# Side-chain changes in a minibinder against ribosomal protein uL24

## The starting design and its pose

The starting design was a helical minibinder of 91 residues, modelled against large ribosomal subunit protein uL24 from a Planctomycetota bacterium.

Target sequence: MHIKNGDEVVVISGNHAGQRGKIVSILKNSDRVLVEGVNLRVKNLRKTQSNPQGGTVEREMPLHISNIALWSDKAGRGVRTRIERSDGKSTRIGIPCGTKFD

Starting binder sequence: DIKEYIESYAKEILGDKEGYINIEKLAEVVEEAKESIKSNKDKKRRQLQLSVFVFEKVDDILPDKDELDEEEYEDYGDFFFDIMYELVMAN

Folding the sequences together gives this model.
């Protein structure tokens, strides 16, 4: 899968399927991505001297790239892509919708 | 003392897996995060930036990530997030 920061993706499998957001980081060594607003998990903060009350925070957890697809507004779903080369430039094209992912 | 805190917490939370933690590198990451994250006043945006720093550094710091399943990888992420949150966000 060819992805870039800023791409909009949708979760296609698991309990979080259907969640959609933009990629903010690509974790190449683990084949994962962080997607803003997606795969949010509540974490209990450790009680420490600097944070004696603890509390909770909600943050994005990484998603494996096999669980996401590029979102096509034209298709209204996640799509697979192909590479189209023109004038020395490569463009990702959604299949079959034809959406260009620049 | 930051290194001692990190080492003690790593043993508590990670047990046998704490040996994957590069303590000196993590201390450097803490200082880097403080400089980067303080420039953003939006609390939700700072939390996203912290998650990015945490998981990008988990990718860089762990010497043998191929031995980790998904749950173990997330446990390291949680550990790093706790350390970073306390040392960076709570200031």
């Amino acid at each position: 899968m060819h992805i870039k920061n800023g791409d909009e993706v949708v979760v296609i499998s698991g309990n979080h399927a259907g969640q959609r957001g933009k990629i903010v980081s690509i974790l190449k060594n683990s084949d994962r991505v962080l997607v803003e607003g997606v795969n949010l998990r509540v974490k209990n903060l450790r009680k420490t001297q600097s944070n004696p009350q603890g509390g909770t925070v909600e943050r994005e957890m990484p998603l494996h790239i096999s669980n996401i697809a590029l979102w096509s507004d034209k298709a209204g779903r996640g799509v697979r892509t192909r590479i189209e080369r023109s004038d020395g430039k490569s463009t990702r094209i959604g299949i079959p919708c034809g959406t260009k992912f620049d | 003392d930051i290194k001692e805190y990190i080492e003690s917490y790593a043993k508590e939370i990670l047990g046998d897996k704490e040996g994957y933690i590069n303590i000196e590198k993590l201390a450097e990451v803490v200082e880097e995060a403080k400089e980067s994250i303080k420039s953003n006043k939006d609390k939700k945006r700072r939390q996203l930036q912290l998650s990015v720093f945490v998981f990008e550094k988990v990718d860089d710091i762990l010497p043998d990530k191929d031995e980790l399943d998904e749950e173990e990888y997330e446990d390291y992420g949680d550990f790093f997030f706790d350390i970073m949150y306390e040392l960076v966000m709570a200031n």

All structures were predicted, and the effect of each change was judged from a computed score of the interface, not measured.

Helix 3 of the binder lay across the target's strands, where its Leu48, Val52 and Phe55 covered a nonpolar patch formed by target Val24, Leu27, Leu34, Met61 and Pro62. On helix 4, Phe81 rested against target Lys43, Val57 and Arg59, Tyr85 met target Leu45, and Glu86 reached the target loop carrying Thr48 and Ser50. Helix 1 touched target Arg46. Each mutant was compared with the parent sequence, meaning the best design at that point.

## The rim near target Arg46, Ser25 and Glu36

Glutamate in place of Tyr9, on binder helix 1, left predicted binding about the same. The tyrosine had leaned on target Arg46, and the glutamate formed a salt bridge with it instead, while a few contacts with target Asn29 and Ser30 disappeared elsewhere. The ion pair may simply have been an even trade for the ring, and it was not adopted here.

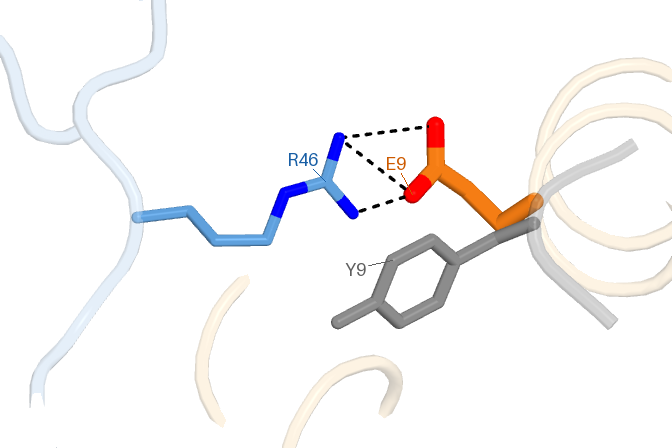
Glutamate in place of binder Tyr9 beside target Arg46, with the old side chain gray, the new one orange and the target blue. Throughout, dashed lines are the polar contacts of just the one model drawn; the text counts only contacts that most of the models share.

A mutant with tyrosine in place of Glu12 on helix 1, plus alanine in place of Leu48 and glutamate in place of Asp59 on helix 3, was far inferior by the score. It could not be placed reliably on the target. In the parent sequence, Glu12 had paired with target Arg46, Leu48 had covered target Val24 and Glu36, and Asp59 had hydrogen-bonded to target Asn29 and Ser30. Disturbing any of these could have contributed.

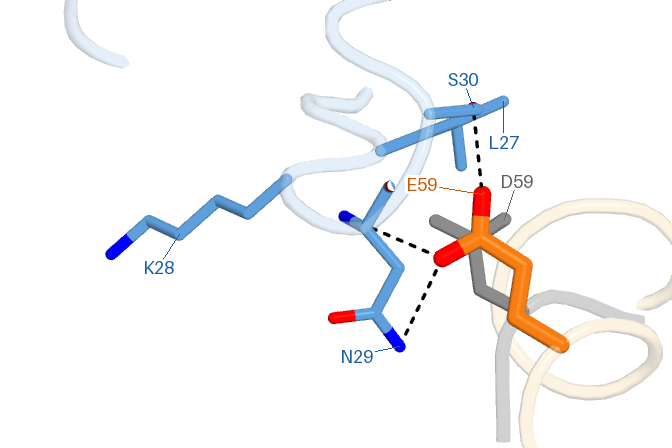
Glutamate in place of binder Asp59, with target Leu27, Lys28, Asn29 and Ser30.

Lysine in place of Glu56, on helix 3, was neutral by the score and was not kept. The glutamate had hydrogen-bonded to target Ser25 and touched target Leu27, whereas the lysine only grazed them. Binder Asp59 also lost its hold on target Leu27 and Asn29, which suggested that these edge contacts contributed little.

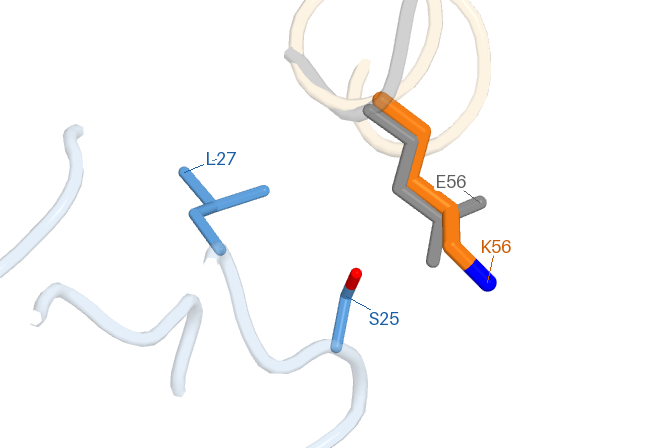
Lysine in place of binder Glu56, near target Ser25 and Leu27.

Histidine in place of Arg45, early in helix 3, brought neither a predicted gain nor a loss, so the parent sequence stood. The salt bridge to target Glu36 vanished and nothing replaced it. Ion pairs compete with water, which may explain why this one was dispensable.

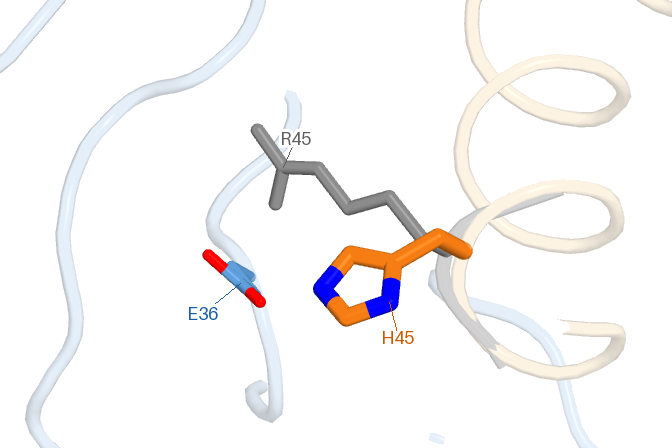
Histidine in place of binder Arg45, opposite target Glu36.

## The end of helix 4 and the strand at target Arg59

Phenylalanine in place of Ala90, at the end of helix 4, was predicted to boost binding and was carried forward. The alanine had scarcely reached target Ser50, while the ring lay against target Asn51. Contacts of binder Glu56 and Asp59 also shifted, but the simplest inference was that the larger side chain extended the interface onto this loop.

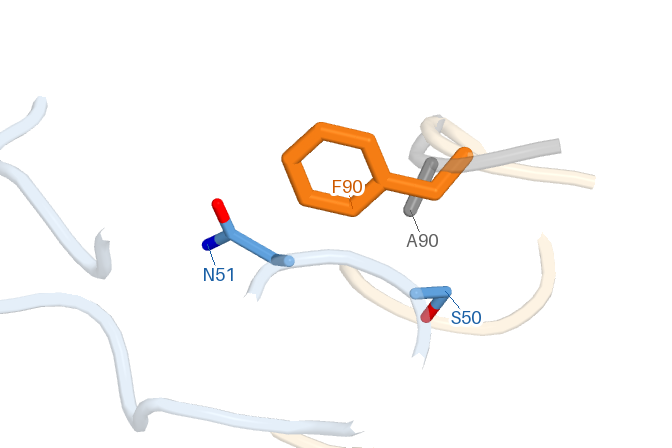
Phenylalanine in place of binder Ala90, with target Ser50 and Asn51.

Asparagine in place of Ser51, on binder helix 3, gave a predicted gain and entered the parent sequence. The serine had only brushed target Leu34 and Arg59. The asparagine rested on target Arg59 and hydrogen-bonded both to it and to the backbone of target Glu60, and binder Phe55 gained contact with that arginine too. The longer amide, able to donate and accept hydrogen bonds, apparently reached partners that serine could not.

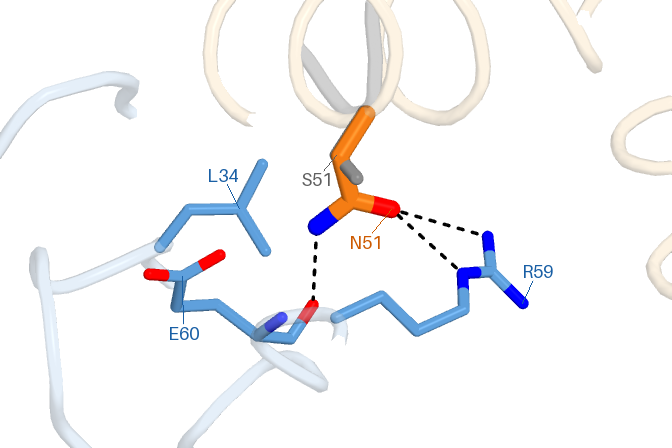
Asparagine in place of binder Ser51, among target Leu34, Arg59 and Glu60.

Glutamate in place of Leu87, on helix 4, made no appreciable difference to the score and was set aside. Neither side chain made a lasting contact with the target, consistent with a position outside the interface.

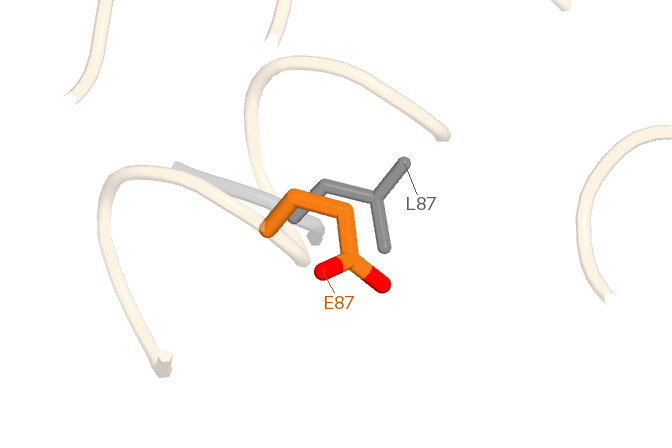
Glutamate in place of binder Leu87, with no target residue near enough to draw.

## The central face and its flanks

Histidine in place of Tyr9, combined with leucine in place of Phe81 and lysine in place of Glu86, was predicted to diminish binding. His9 touched target Thr48 instead of Arg46, Leu81 traded target Val57 for Leu45, and Lys86 gave up target Thr48. Binder Asp82 also lost its salt bridge to target Lys43, and Phe90 moved from target Asn51 to Leu45. Helix 4 seemed less well seated, although no single change could be blamed.

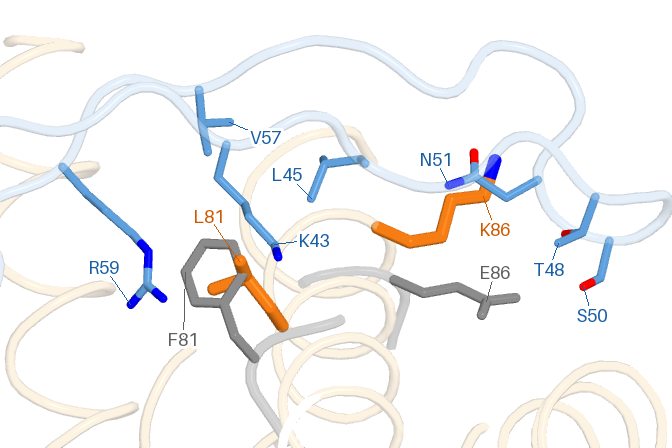
Leucine in place of binder Phe81 and lysine in place of Glu86, with target residues including Lys43, Leu45, Thr48 and Val57.

Isoleucine in place of Leu48, leucine in place of Val52 and serine in place of Phe90 together produced a predicted loss. Ile48 preserved the contacts with target Val24 and Glu36, but Leu52 left target Val24 and Leu34 and kept only Ser25. Ser90 no longer held the target loop, and binder Glu56 lost its hydrogen bond. Poorer nonpolar packing on either helix could have accounted for the result.

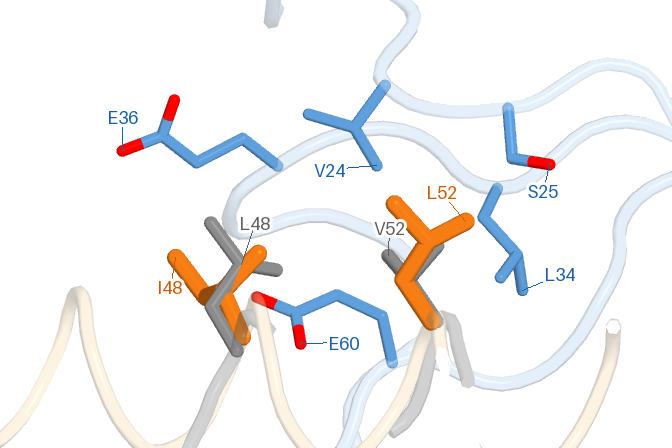
Leucine in place of binder Val52 and isoleucine in place of Leu48, with target Val24, Ser25, Leu34, Glu36 and Glu60.

With lysine in place of binder Asn51, arginine in place of Phe55 and isoleucine in place of Glu86, the predicted loss was large. No dependable pose emerged, so only the old contacts could be read. Phe55 had spanned target Leu27, Leu34, Arg59, Met61 and Pro62, and binder Asn51 had bonded to that same arginine. New positive charges plausibly suited neither the nonpolar patch nor the arginine beside it.

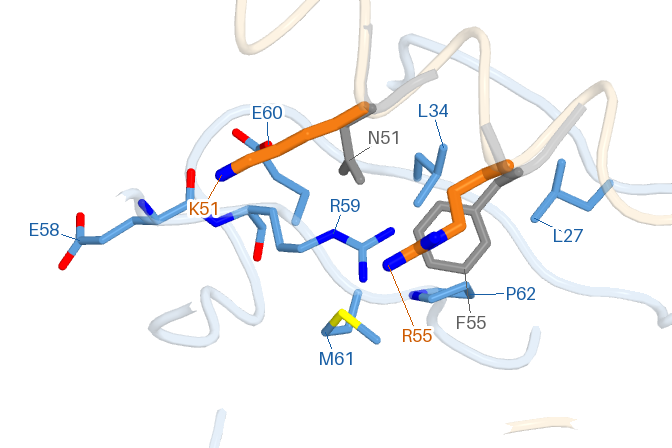
Arginine in place of binder Phe55 and lysine in place of binder Asn51, laid onto the earlier design's pose near target Leu27, Leu34 and Glu58 to Pro62.

A mutant carrying glutamate in place of Tyr9, methionine in place of Val29 and glutamate in place of Lys43, on binder helices 1, 2 and 3 respectively, was superior by the score. All three changes were carried forward. Glu9 only skimmed target Arg46, where the tyrosine had packed, and the other two positions had no stable target contact before or after. The contacts did not explain the gain. A more negative binder may have complemented the basic target surface, but the change at position 9 alone had been neutral earlier.

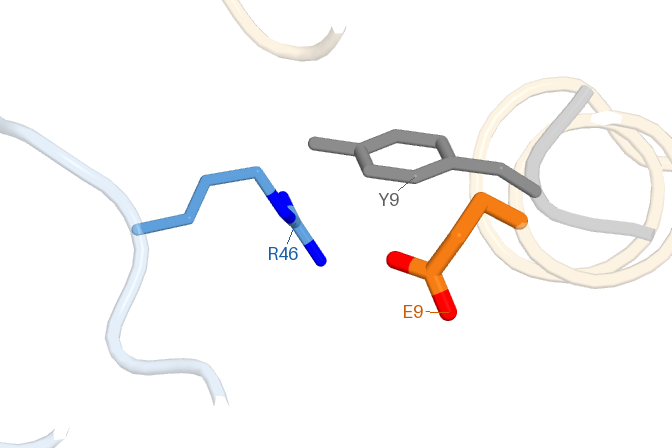
Glutamate in place of binder Tyr9, shown with target Arg46.

Glutamate in place of both Asn40 (in a loop) and Asp60 (helix 3), with methionine in place of Glu74 (helix 4), was predicted to diminish binding greatly. None of the three had held the target in the parent sequence. Met74 now lay on target Met61 and Pro62, binder Glu60 grazed target Asn29, and Glu40 stayed clear. Despite further new contacts at the rim, binder Asn51 and Phe55 lost their interactions with target Arg59, and Tyr85 left target Val57. The added contacts appeared to come at the expense of more valuable central ones.

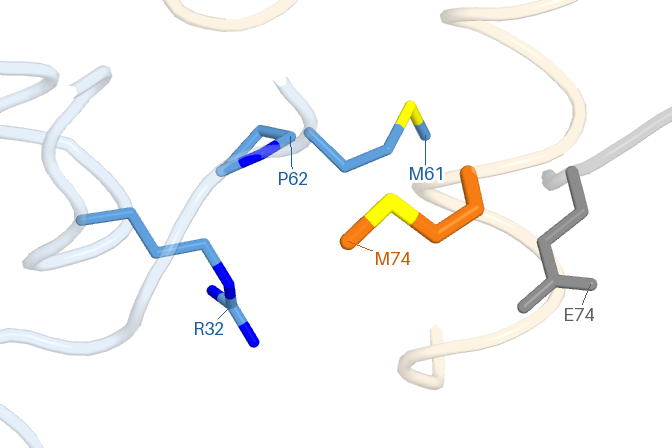
Methionine in place of binder Glu74, near target Arg32, Met61 and Pro62.

Asparagine in place of Tyr85, on helix 4, was by itself far inferior by the score. The ring had bridged target Leu45 and Val57, whereas the small polar amide hardly reached Leu45. Binder Asn51 and Phe55 again lost interactions with target Arg59, and Ile13 left target Arg46. New rim contacts from binder Glu12 and Glu56 did not compensate, suggesting that the ring helped to seat the whole interface.

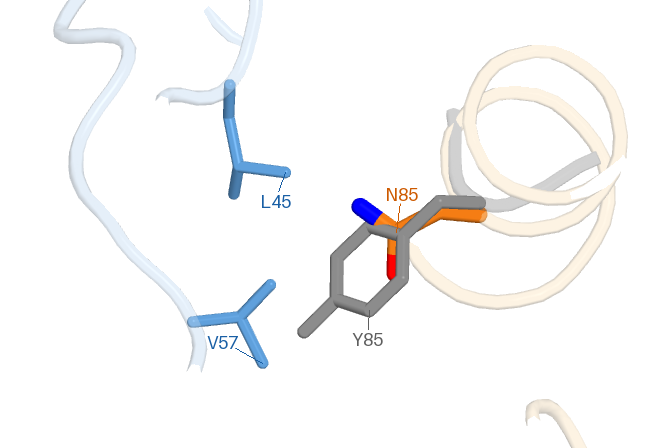
Asparagine in place of binder Tyr85, with target Leu45 and Val57.

Alanine in place of Val52 and isoleucine in place of Val58 on helix 3, together with methionine in place of Glu74, gave a predicted loss. Positions 58 and 74 had no steady partner on the target in either design. Ala52 made only faint contact with target Val24, Ser25 and Leu34, which the valine had covered, although binder Leu48 gained target Glu60. An underfilled patch was a likely cause, but the change was not tested alone.

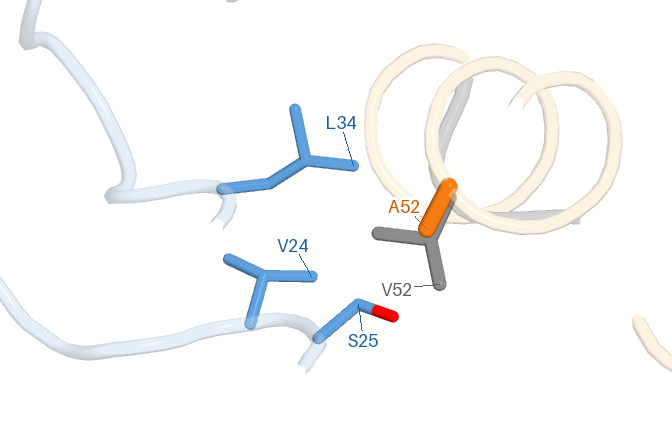
Alanine in place of binder Val52, facing target Val24, Ser25 and Leu34.

## The target's Thr48 loop and the strands under helix 3

Arginine in place of Glu86, on helix 4, was inferior by the score. The glutamate had hydrogen-bonded to target Thr48 and Ser50. The arginine kept only the bond to Thr48 and settled against target Asn51, which binder Phe90 no longer touched. Binder Tyr5 and Glu9 made new hydrogen bonds to the loop, yet a carboxylate seemed the better match for its two hydroxyl groups.

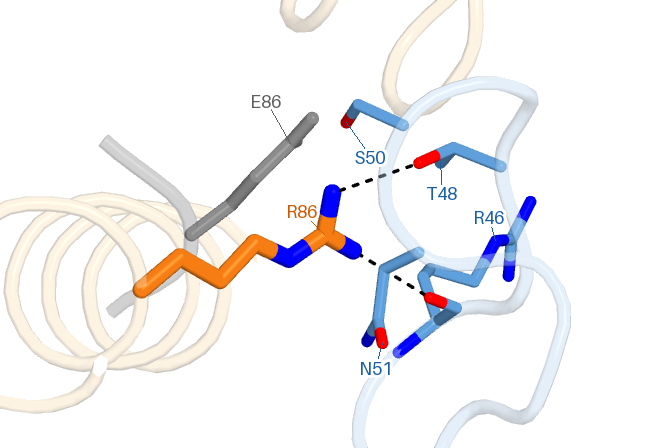
Arginine in place of binder Glu86, with target Arg46, Thr48, Ser50 and Asn51.

Arginine in place of binder Asn51, on helix 3, caused a large predicted loss. It formed a salt bridge with target Glu60 and lay along target Arg59, but the asparagine's hydrogen bonds were gone. Binder Phe55 acquired new neighbours, while Gln47, Leu48 and Val52 lost target Val57, Val24 and Ser25 respectively. The long side chain probably displaced the helix, at a cost the salt bridge could not repay.

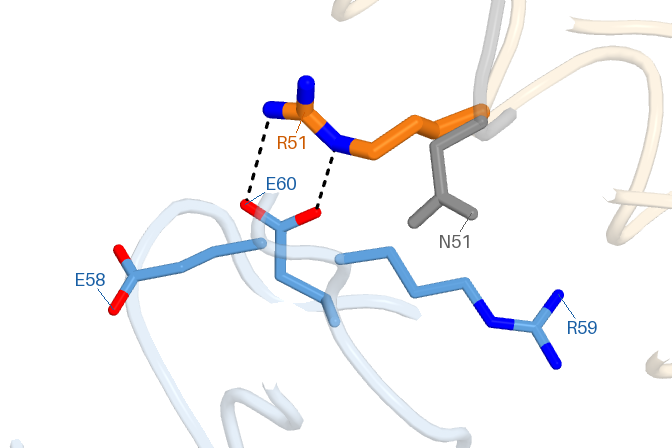
Arginine in place of binder Asn51, beside target Glu58, Arg59 and Glu60.

Glutamine in place of both Val54 and Glu56 on helix 3, with aspartate in place of Glu86, was predicted to diminish binding. Position 54 remained marginal to target Arg59, and Gln56 retained the hydrogen bond to target Ser25. Asp86 still touched target Thr48 but bonded to neither it nor Ser50, and binder Phe81 lost target Val57. Aspartate may have been too short for the loop, though the other changes could have contributed.

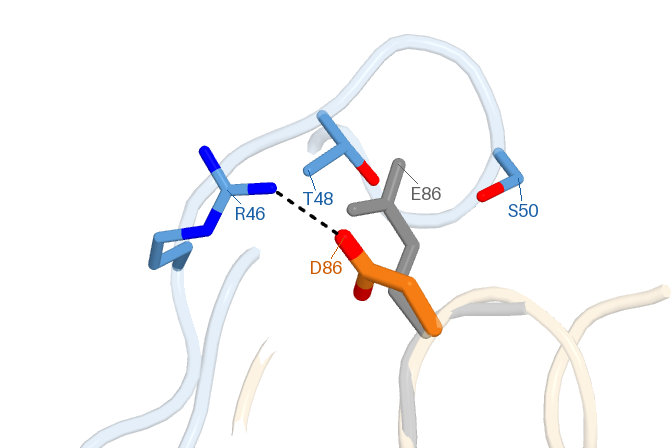
Aspartate in place of binder Glu86, with target Arg46, Thr48 and Ser50.

Tyrosine in place of Val52 on helix 3, with asparagine in place of Asp82 and isoleucine in place of Tyr85 on helix 4, was far inferior by the score. Tyr52 kept only target Val24, Asn82 lacked the salt bridge to target Lys43, and Ile85 reached target Leu45 but not Val57. Binder Leu48 also lost both its partners, while Glu56 and Asp59 gained rim contacts. An oversized residue on one helix and weaker contacts on the other may both have mattered.

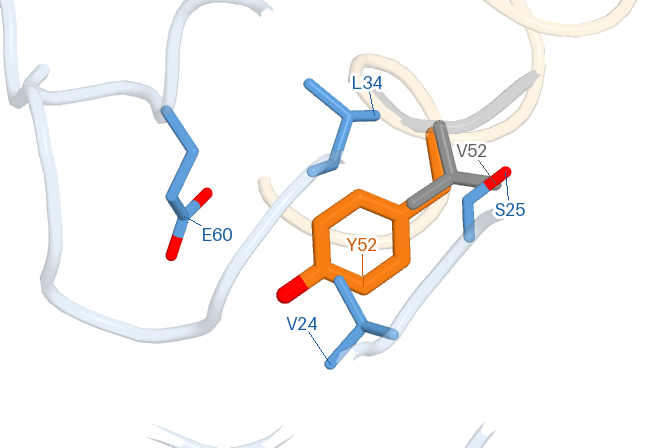
Tyrosine in place of binder Val52, with target Val24, Ser25, Leu34 and Glu60.

## The whole interface

The best design carried phenylalanine in place of Ala90, asparagine in place of Ser51, methionine in place of Val29, and glutamate in place of both Tyr9 and Lys43 of the binder. It was far superior to the starting design by the score, and its interface was predicted with confidence.

Final binder sequence: DIKEYIESEAKEILGDKEGYINIEKLAEMVEEAKESIKSNKDEKRRQLQLNVFVFEKVDDILPDKDELDEEEYEDYGDFFFDIMYELVMFN

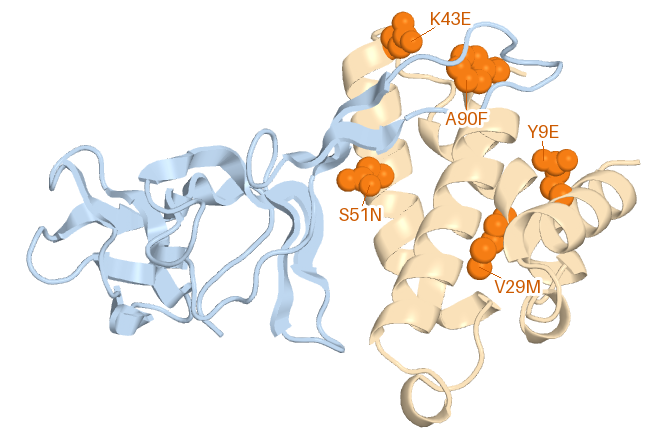
The final complex, with the target pale blue, the binder pale orange and side chains that differ from the start as orange spheres.

The predictions favored a binder that held this target with two helices. On helix 3, they favored nonpolar Leu48, Val52 and Phe55 over the patch around target Val24, Leu34 and Met61, although these positions were changed only in combinations. Mutants with either a smaller or a larger residue at 52 were inferior. Binder position 51 was best served by a compact amide that hydrogen-bonded to target Arg59 and the backbone of Glu60.

On helix 4, the predictions favored aromatic rings at 85, across target Leu45 and Val57, and at 90, against the target loop, with a glutamate at 86 to reach target Thr48 and Ser50. Support for binder Phe81 and Asp82, beside target Lys43, came only from combined changes. Rim contacts from binder Arg45 and Glu56 could each be given up with little predicted effect. The features to avoid were long cationic side chains at 51 or 86, a small polar residue at 85, and new peripheral contacts gained at the expense of those with target Val57 and Arg59.